# A minibinder for Blepharisma stoltei glutathione peroxidase

A loop tryptophan, with a phenylalanine and a stretch of cysteines and glycines nearby, marks this site on glutathione peroxidase from Blepharisma stoltei. A 70-residue minibinder addresses it with two helices. All structures and outcomes here come from computational prediction, and none has been tested experimentally.

Target sequence: MGCTSSEPVQQSSIYEFTMNDIDGNPVSLAQYRGKVMIIVNVACGCGLTTKNYAQLNDLYSRYAEKALCILGFPCNQFFWQESGSHEEIKDHVRNFLNAKFDLFSKVEVNGKKACEMYKFLRQKSKLKGKRIGWNFGKFLIDKEGNIVNYYGPRTNPLSFEQDIVALLEKPSGQV

Starting binder: NPPLTPAERALVQAKLAFTEKNYRLTQQRYRDLAASSDPGDKLAQEYLDNFALAIEDFEEDMRVYRRMLQ

The predicted pose of the binder on its target:
């Protein structure tokens, strides 16, 4: 019975994952329950970097106090555009790119060594297990942990602002 | 529109240098992939398209930084 190249994920919720932040400290994703999350794979050496970070920063600055979280996951799988050490990445993100949102340790998002969280995101989203295509793929997750959309690398963050606002305006636990 | 302070100028110069380095790396990656892939390789073609977009964005960033330093 060799049905697929990857097995279905066992987790039923994004809140079951613990990921290391950029400093190596474990962070339970359950702490984001009740907040809208954007999960994005990032890279410092990509041509898309300036525009994506600028627009993610703008959204974060305006909506963080209204329960928006942005979780940046450095990934080196797209032609080595995130090859720095964690310290170098953190310094660049905080000081050159001026991002204040949450920054995590490097992960793989595709292939056999993809982290379990990204296997879950790919399988439980409209990607239906397909690979992440490039740097700056964005998953939008509602206050209950449902993956409501995926936006590809070429979709600018401000273009889906109204999707974010709609989720932020929903009461938690309301149907 | 006040002129850049010395610290602001140094930061823009560092951003420009970083951008120029990655621009050259991306151009080389584009050439290498284009030379090593078959025309029908859809994944390679997708990556080449991503590099082409990245090259345009790097060029815009460099124009912005160079203008700031004038």
């Amino acid at each position: 019975m060799g049905c697929t190249s990857s097995e279905p994920v066992q987790q039923s919720s994004i809140y079951e994952f613990t990921m290391n932040d950029i400093d190596g400290n474990p962070v339970s994703l359950a702490q984001y329950r009740g907040k809208v999350m954007i999960i994005v794979n990032v890279a410092c050496g990509c041509g898309l970097t300036t525009k994506n970070y600028a627009q993610l920063n703008d959204l974060y600055s305006r909506y963080a106090e209204k329960a928006l979280c942005i979780l940046g996951f450095p990934c080196n799988q797209f032609f080595w555009q995130e090859s720095g050490s964690h310290e170098e990445i953190k310094d660049h993100v905080r000081n050159f790119l001026n991002a204040k949102f949450d920054l995590f340790s490097k992960v793989e998002v595709n292939g056999k060594k993809a982290c379990e969280m990204y296997k879950f995101l790919r399988q439980k989203s409209k990607l239906k297990g397909k690979r992440i295509g490039w740097n700056f793929g964005k998953f939008l997750i509602d206050k209950e942990g449902n993956i409501v959309n995926y936006y590809g690398p070429r979709t600018n963050p401000l273009s889906f602002e109204q999707d974010i606002v709609a989720l932020l305006e929903k009461p938690s636990g309301q149907v | 529109n006040p002129p850049l302070t010395p610290a602001e100028r140094a930061l823009v110069q560092a951003k420009l240098a970083f951008t120029e380095k990655n621009y050259r790396l991306t151009q080389q990656r584009y050439r290498d992939l284009a030379a090593s892939s078959d025309p029908g390789d859809k994944l390679a073609q997708e990556y080449l398209d991503n590099f082409a977009l990245a090259i345009e964005d790097f060029e815009e960033d460099m124009r912005v930084y160079r203008r700031m330093l004038q």

The binder's first helix lies along target C44, G45, H92 and F96 and reaches F79. Its second runs past target R131, W134, R154, G47 and T50. Every replacement is in the binder, and each candidate is built from and compared with the best design so far.

1. What happens with L43→Q/F51→Y, both in the second helix? The candidate comes out far behind in the prediction. Originally, binder L43 rests against target R131, and binder F51 against target F79 and W134. Both replacements add polarity to hydrophobic contacts, but the new complex is too uncertain to show which matters.

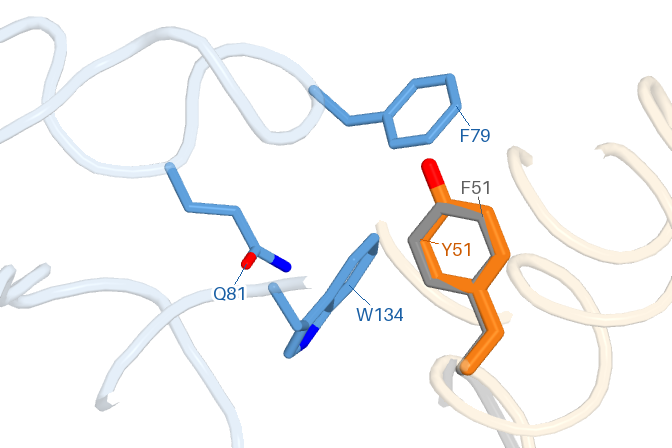
F51→Y near target F79, Q81 and W134, with the old side chain gray, the new one orange and target residues blue. These views use one predicted model apiece and draw its polar contacts as dashes; the text counts only contacts that most of the models share.

2. How does L43→V/F51→Y compare with the starting design? It too falls far behind, with no reliable placement on the target. Valine keeps position 43 hydrophobic, though shorter. Suspicion falls on the shared tyrosine, but both candidates also lose the leucine beside target R131.

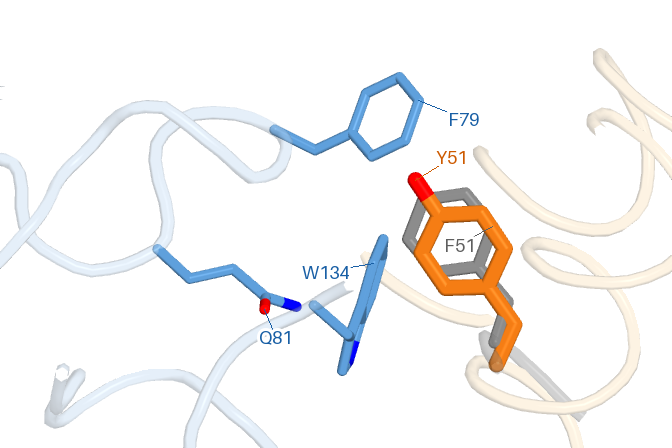
F51→Y beside target F79, Q81 and W134.

3. What follows from F18→M/L53→I, one in each helix? The pair is predicted to destabilize the complex severely. Binder F18 spans target C44, G45 and H92, whereas methionine leaves the loop and lies against H92 and F96. Binder I53 still meets target R154, as leucine did. Lost coverage of the loop is the likelier cause, though neither replacement is tested alone.

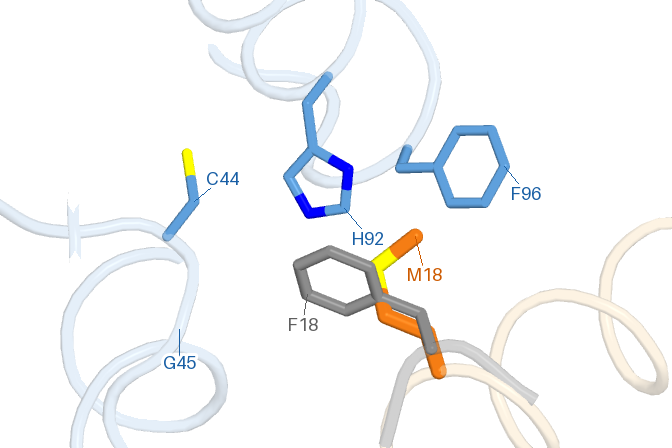
F18→M among target C44, G45, H92 and F96.

4. How does the second helix respond to D57→S/F58→I? The design comes out behind in the prediction. Serine gives up the aspartate's salt bridge to target K51 and only grazes G47 and L48. Isoleucine reaches target G47 but, unlike phenylalanine, misses C46. Binder F18 also loses target C44 and G45, and binder R29 no longer rests on target F79, suggesting a disturbance that spreads to the first helix.

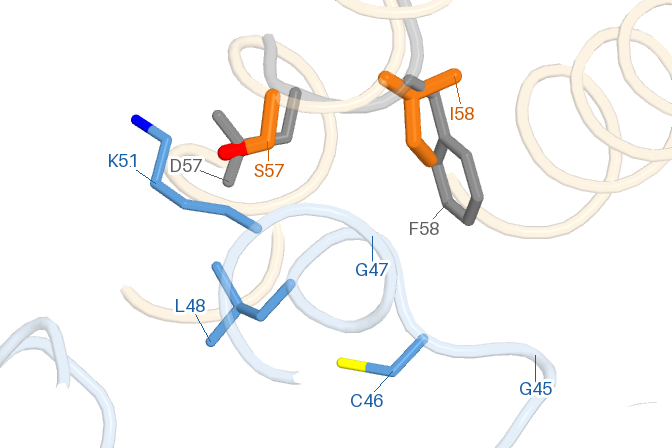
F58→I and D57→S near target G45, C46, G47, L48 and K51.

5. What is the effect of E46→A/F58→Y? A large destabilization is predicted, and the binder's position becomes uncertain. Alanine cannot keep binder E46's salt bridge to target R131, and tyrosine adds a hydroxyl to the ring that covered target C46 and G47. Either could be costly, and no dependable structure separates them.

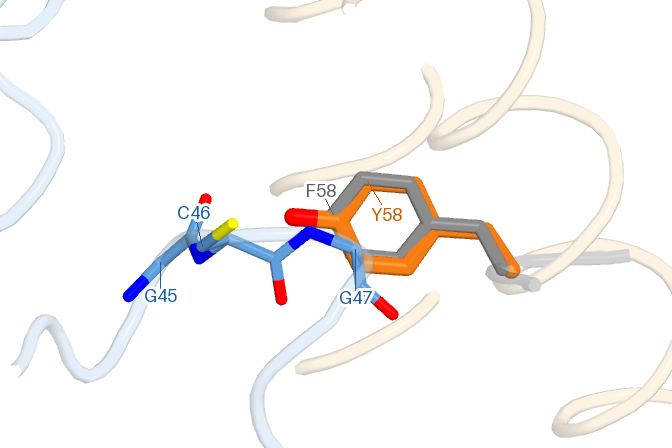
F58→Y beside target G45, C46 and G47.

6. Where does N22→H/D57→G leave the design? It comes out ahead in the prediction and becomes the best design so far. Histidine in the first helix touches target G45, as asparagine did. Glycine only brushes target G47 and surrenders the salt bridge to K51, while binder N50 loses its hydrogen bond to target R154. Binder F58, however, now extends onto target G45. A closer fit to the loop may outweigh the lost polar contacts, although neither replacement can take sole credit.

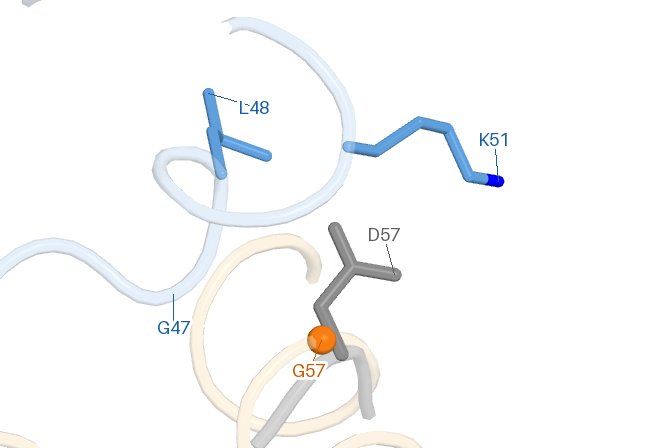
D57→G near target G47, L48 and K51.

7. With H22 and G57 carried forward, what does F18→L/D49→N do? It is predicted to destabilize the complex. Leucine loses target C44 and G45 and scarcely reaches H92. In the second helix, D49 had a backbone hydrogen bond with target R154, which N49 only skims. As with methionine, an aliphatic side chain at 18 fails to cover what the ring did, but the change at 49 may contribute.

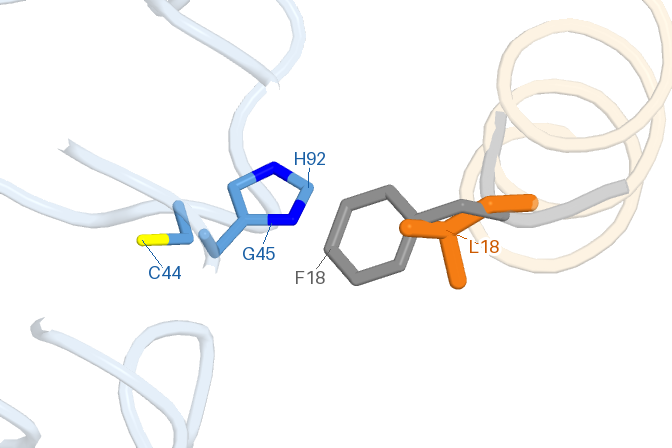
F18→L beside target C44, G45 and H92.

8. What comes of N50→M/A54→S in the second helix? The pair is predicted to stabilize the complex, giving a new best design so far. Binder N50 lay against target W134; methionine adds P153 and R154, its flexible, nonpolar chain plausibly suiting the two rings and the arginine's hydrocarbon stem. Binder A54 hardly met target G47 and L48, while serine hydrogen-bonds to the G47 backbone. Both changes look useful, but their shares are unknown.

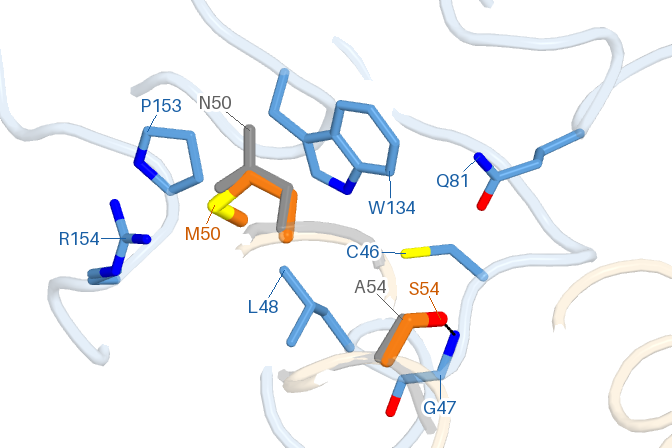
N50→M and A54→S among target C46, G47, L48, Q81, W134, P153 and R154.

9. With M50 and S54 also in place, how does F18→A/L43→R fare? The prediction puts it behind. Alanine keeps no lasting contact with the target, leaving C44, G45 and H92 without the binder's ring. Binder L43 by now only grazes target R131; arginine makes fuller contact but brings two positive charges together. Both lost coverage and repulsion are plausible costs.

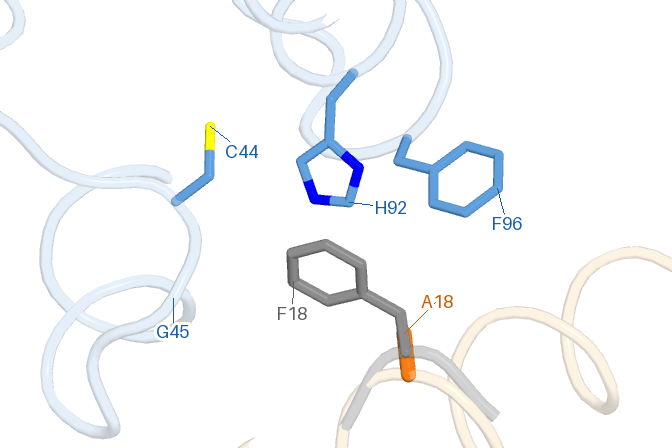
F18→A near target C44, G45, H92 and F96.

10. What results from R29→M/F51→Y, one on each helix beside target F79? This candidate comes out behind in the prediction. Methionine rests on target F79 as arginine did, and tyrosine keeps phenylalanine's contacts with F79 and W134, so the contacts do not explain the decline. Every candidate with binder Y51 has lost ground, hinting that its hydroxyl is unwelcome, though it always comes with another replacement.

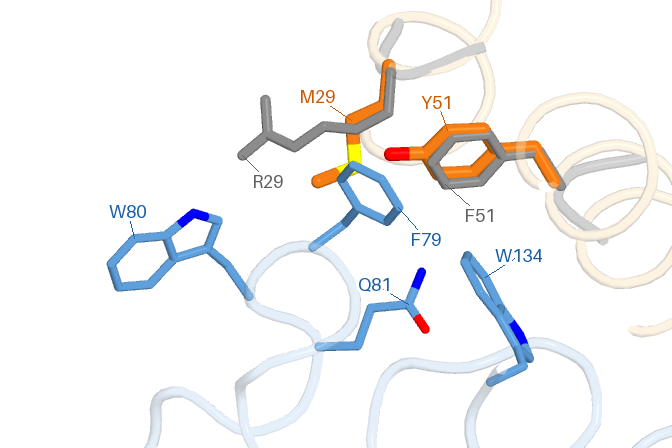
F51→Y and R29→M beside target F79, W80, Q81 and W134.

11. What does M50→F/G57→E do to the second helix's fit? The prediction is essentially level, and neither replacement is kept. Phenylalanine meets target W134, P153 and R154 just as methionine does. Glutamate lies against target G47 and restores a salt bridge to K51, but binder F58 loses target G45. These effects may cancel, and the salt bridge brings no evident net gain.

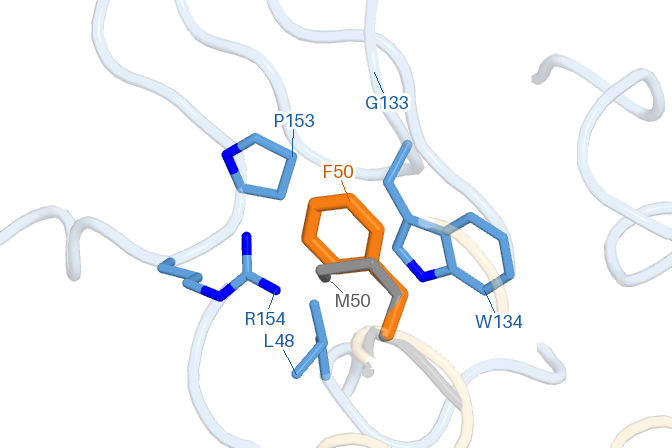
M50→F among target L48, G133, W134, P153 and R154.

12. How does H22→N/F51→L turn out? It roughly ties with the best design so far, which stays. The restored asparagine still touches target G45. Leucine keeps the phenylalanine's contacts with target F79 and W134, and binder L33 joins in against F79. This suggests that position 51 can do without an aromatic ring if it remains hydrophobic.

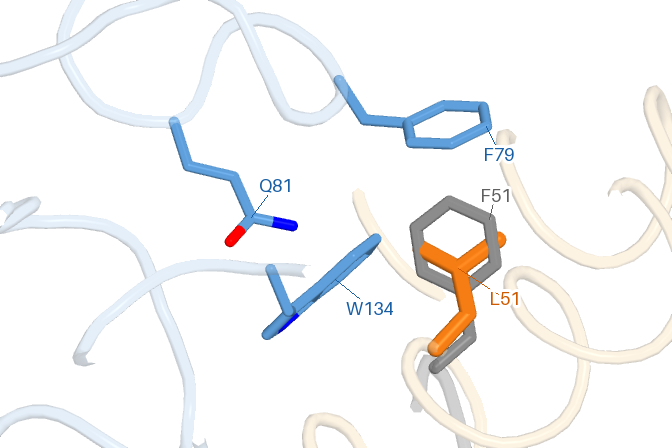
F51→L beside target F79, Q81 and W134.

13. What about M50→F/V64→A? Predicted stability hardly moves, and the pair is not adopted. Phenylalanine again covers target W134, P153 and R154, while neither valine nor alanine at binder position 64 holds a target contact. A new salt bridge from binder E60 to target K51 yields no clear advantage. Phenylalanine and methionine appear about equally suitable at 50.

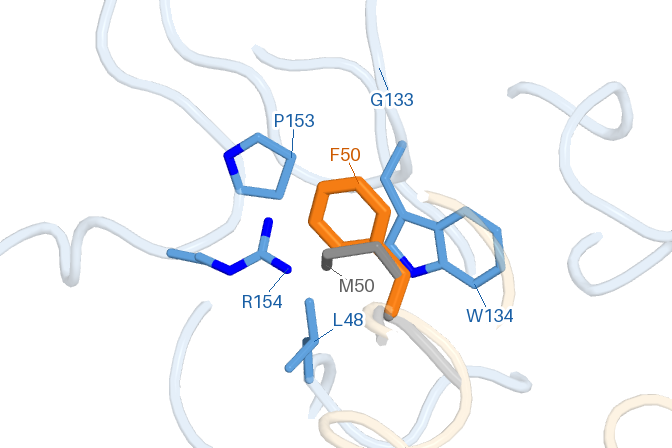
M50→F near target L48, G133, W134, P153 and R154.

14. How does the complex take K15→F/F58→M, one in each helix? It is predicted to be strongly destabilized. Binder K15 lies against target F96 and hydrogen-bonds to its backbone; phenylalanine touches H92 and F96 but cannot donate that bond. At binder position 58, methionine retains only target G47, abandoning G45 and C46. Either loss could account for the drop.

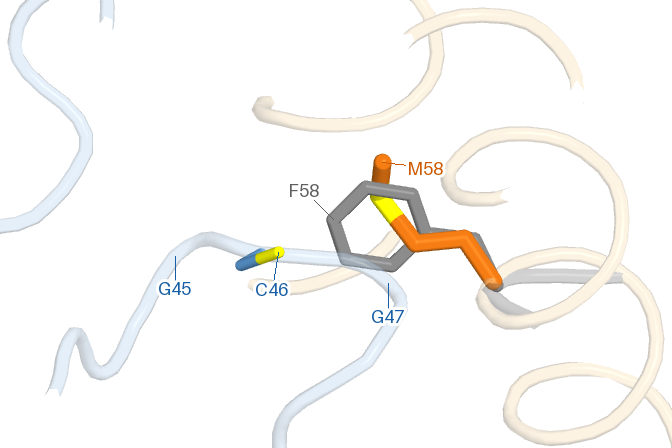
F58→M beside target G45, C46 and G47.

15. What happens with H22→N/R29→F in the first helix? The candidate draws about even in the prediction and is not carried forward. Asparagine keeps the contact with target G45. Phenylalanine meets target W80 as well as the F79 that arginine touched, without evident benefit. This second tie with N22 suggests that the histidine is not essential.

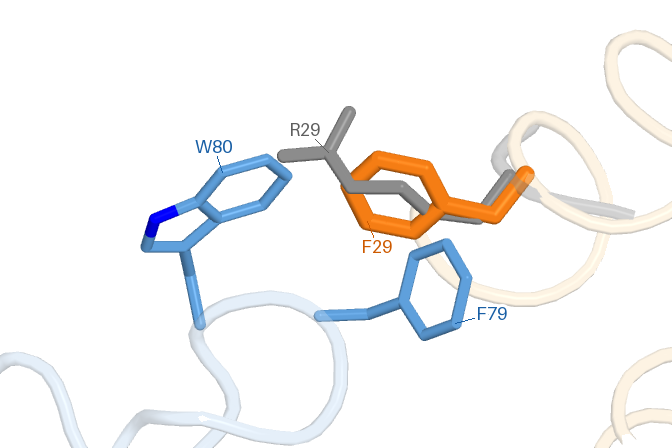
R29→F beside target F79 and W80.

The overall best is candidate 8, which carries N22→H/N50→M/A54→S/D57→G. It comes out far ahead of the starting design in the prediction, with a confidently modelled interface.

Final binder: NPPLTPAERALVQAKLAFTEKHYRLTQQRYRDLAASSDPGDKLAQEYLDMFALSIEGFEEDMRVYRRMLQ

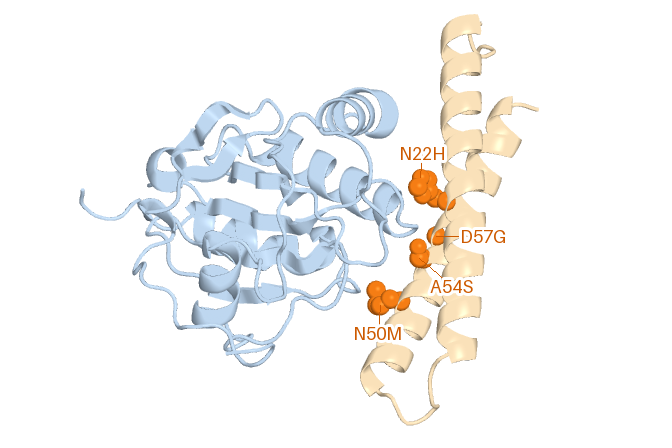
The final complex, with the target pale blue, the binder pale orange and the side chains that differ from the start as orange spheres.

Because replacements came in pairs, the preferences at individual positions are inferences. The predictions favor phenylalanines at binder positions 18 and 58, covering target C44 through G47, where glycines leave backbone accessible to a flat ring. Every candidate that replaces either falls behind. Nearby, they favor serine at 54 to hydrogen-bond with target G47. Glycine at 57 belongs to the best design, and a salt bridge to target K51 appears dispensable.

Around target W134, the predictions favor hydrophobic side chains: methionine or phenylalanine at binder position 50, also reaching target P153 and R154, and phenylalanine or leucine at 51, joining binder Y47 against target F79 and W134. Binder positions 22 and 29 seem more tolerant. The remaining contacts in the best model are binder L11, A14 and K15 on target F96, binder L53 on target L48, and binder D61 hydrogen-bonded to target T50.

The predictions argue against aliphatic residues at binder positions 18 and 58, tyrosine at 51 or 58, a positive charge facing target R131, and giving up the hydrogen bond from binder K15 to the backbone of target F96.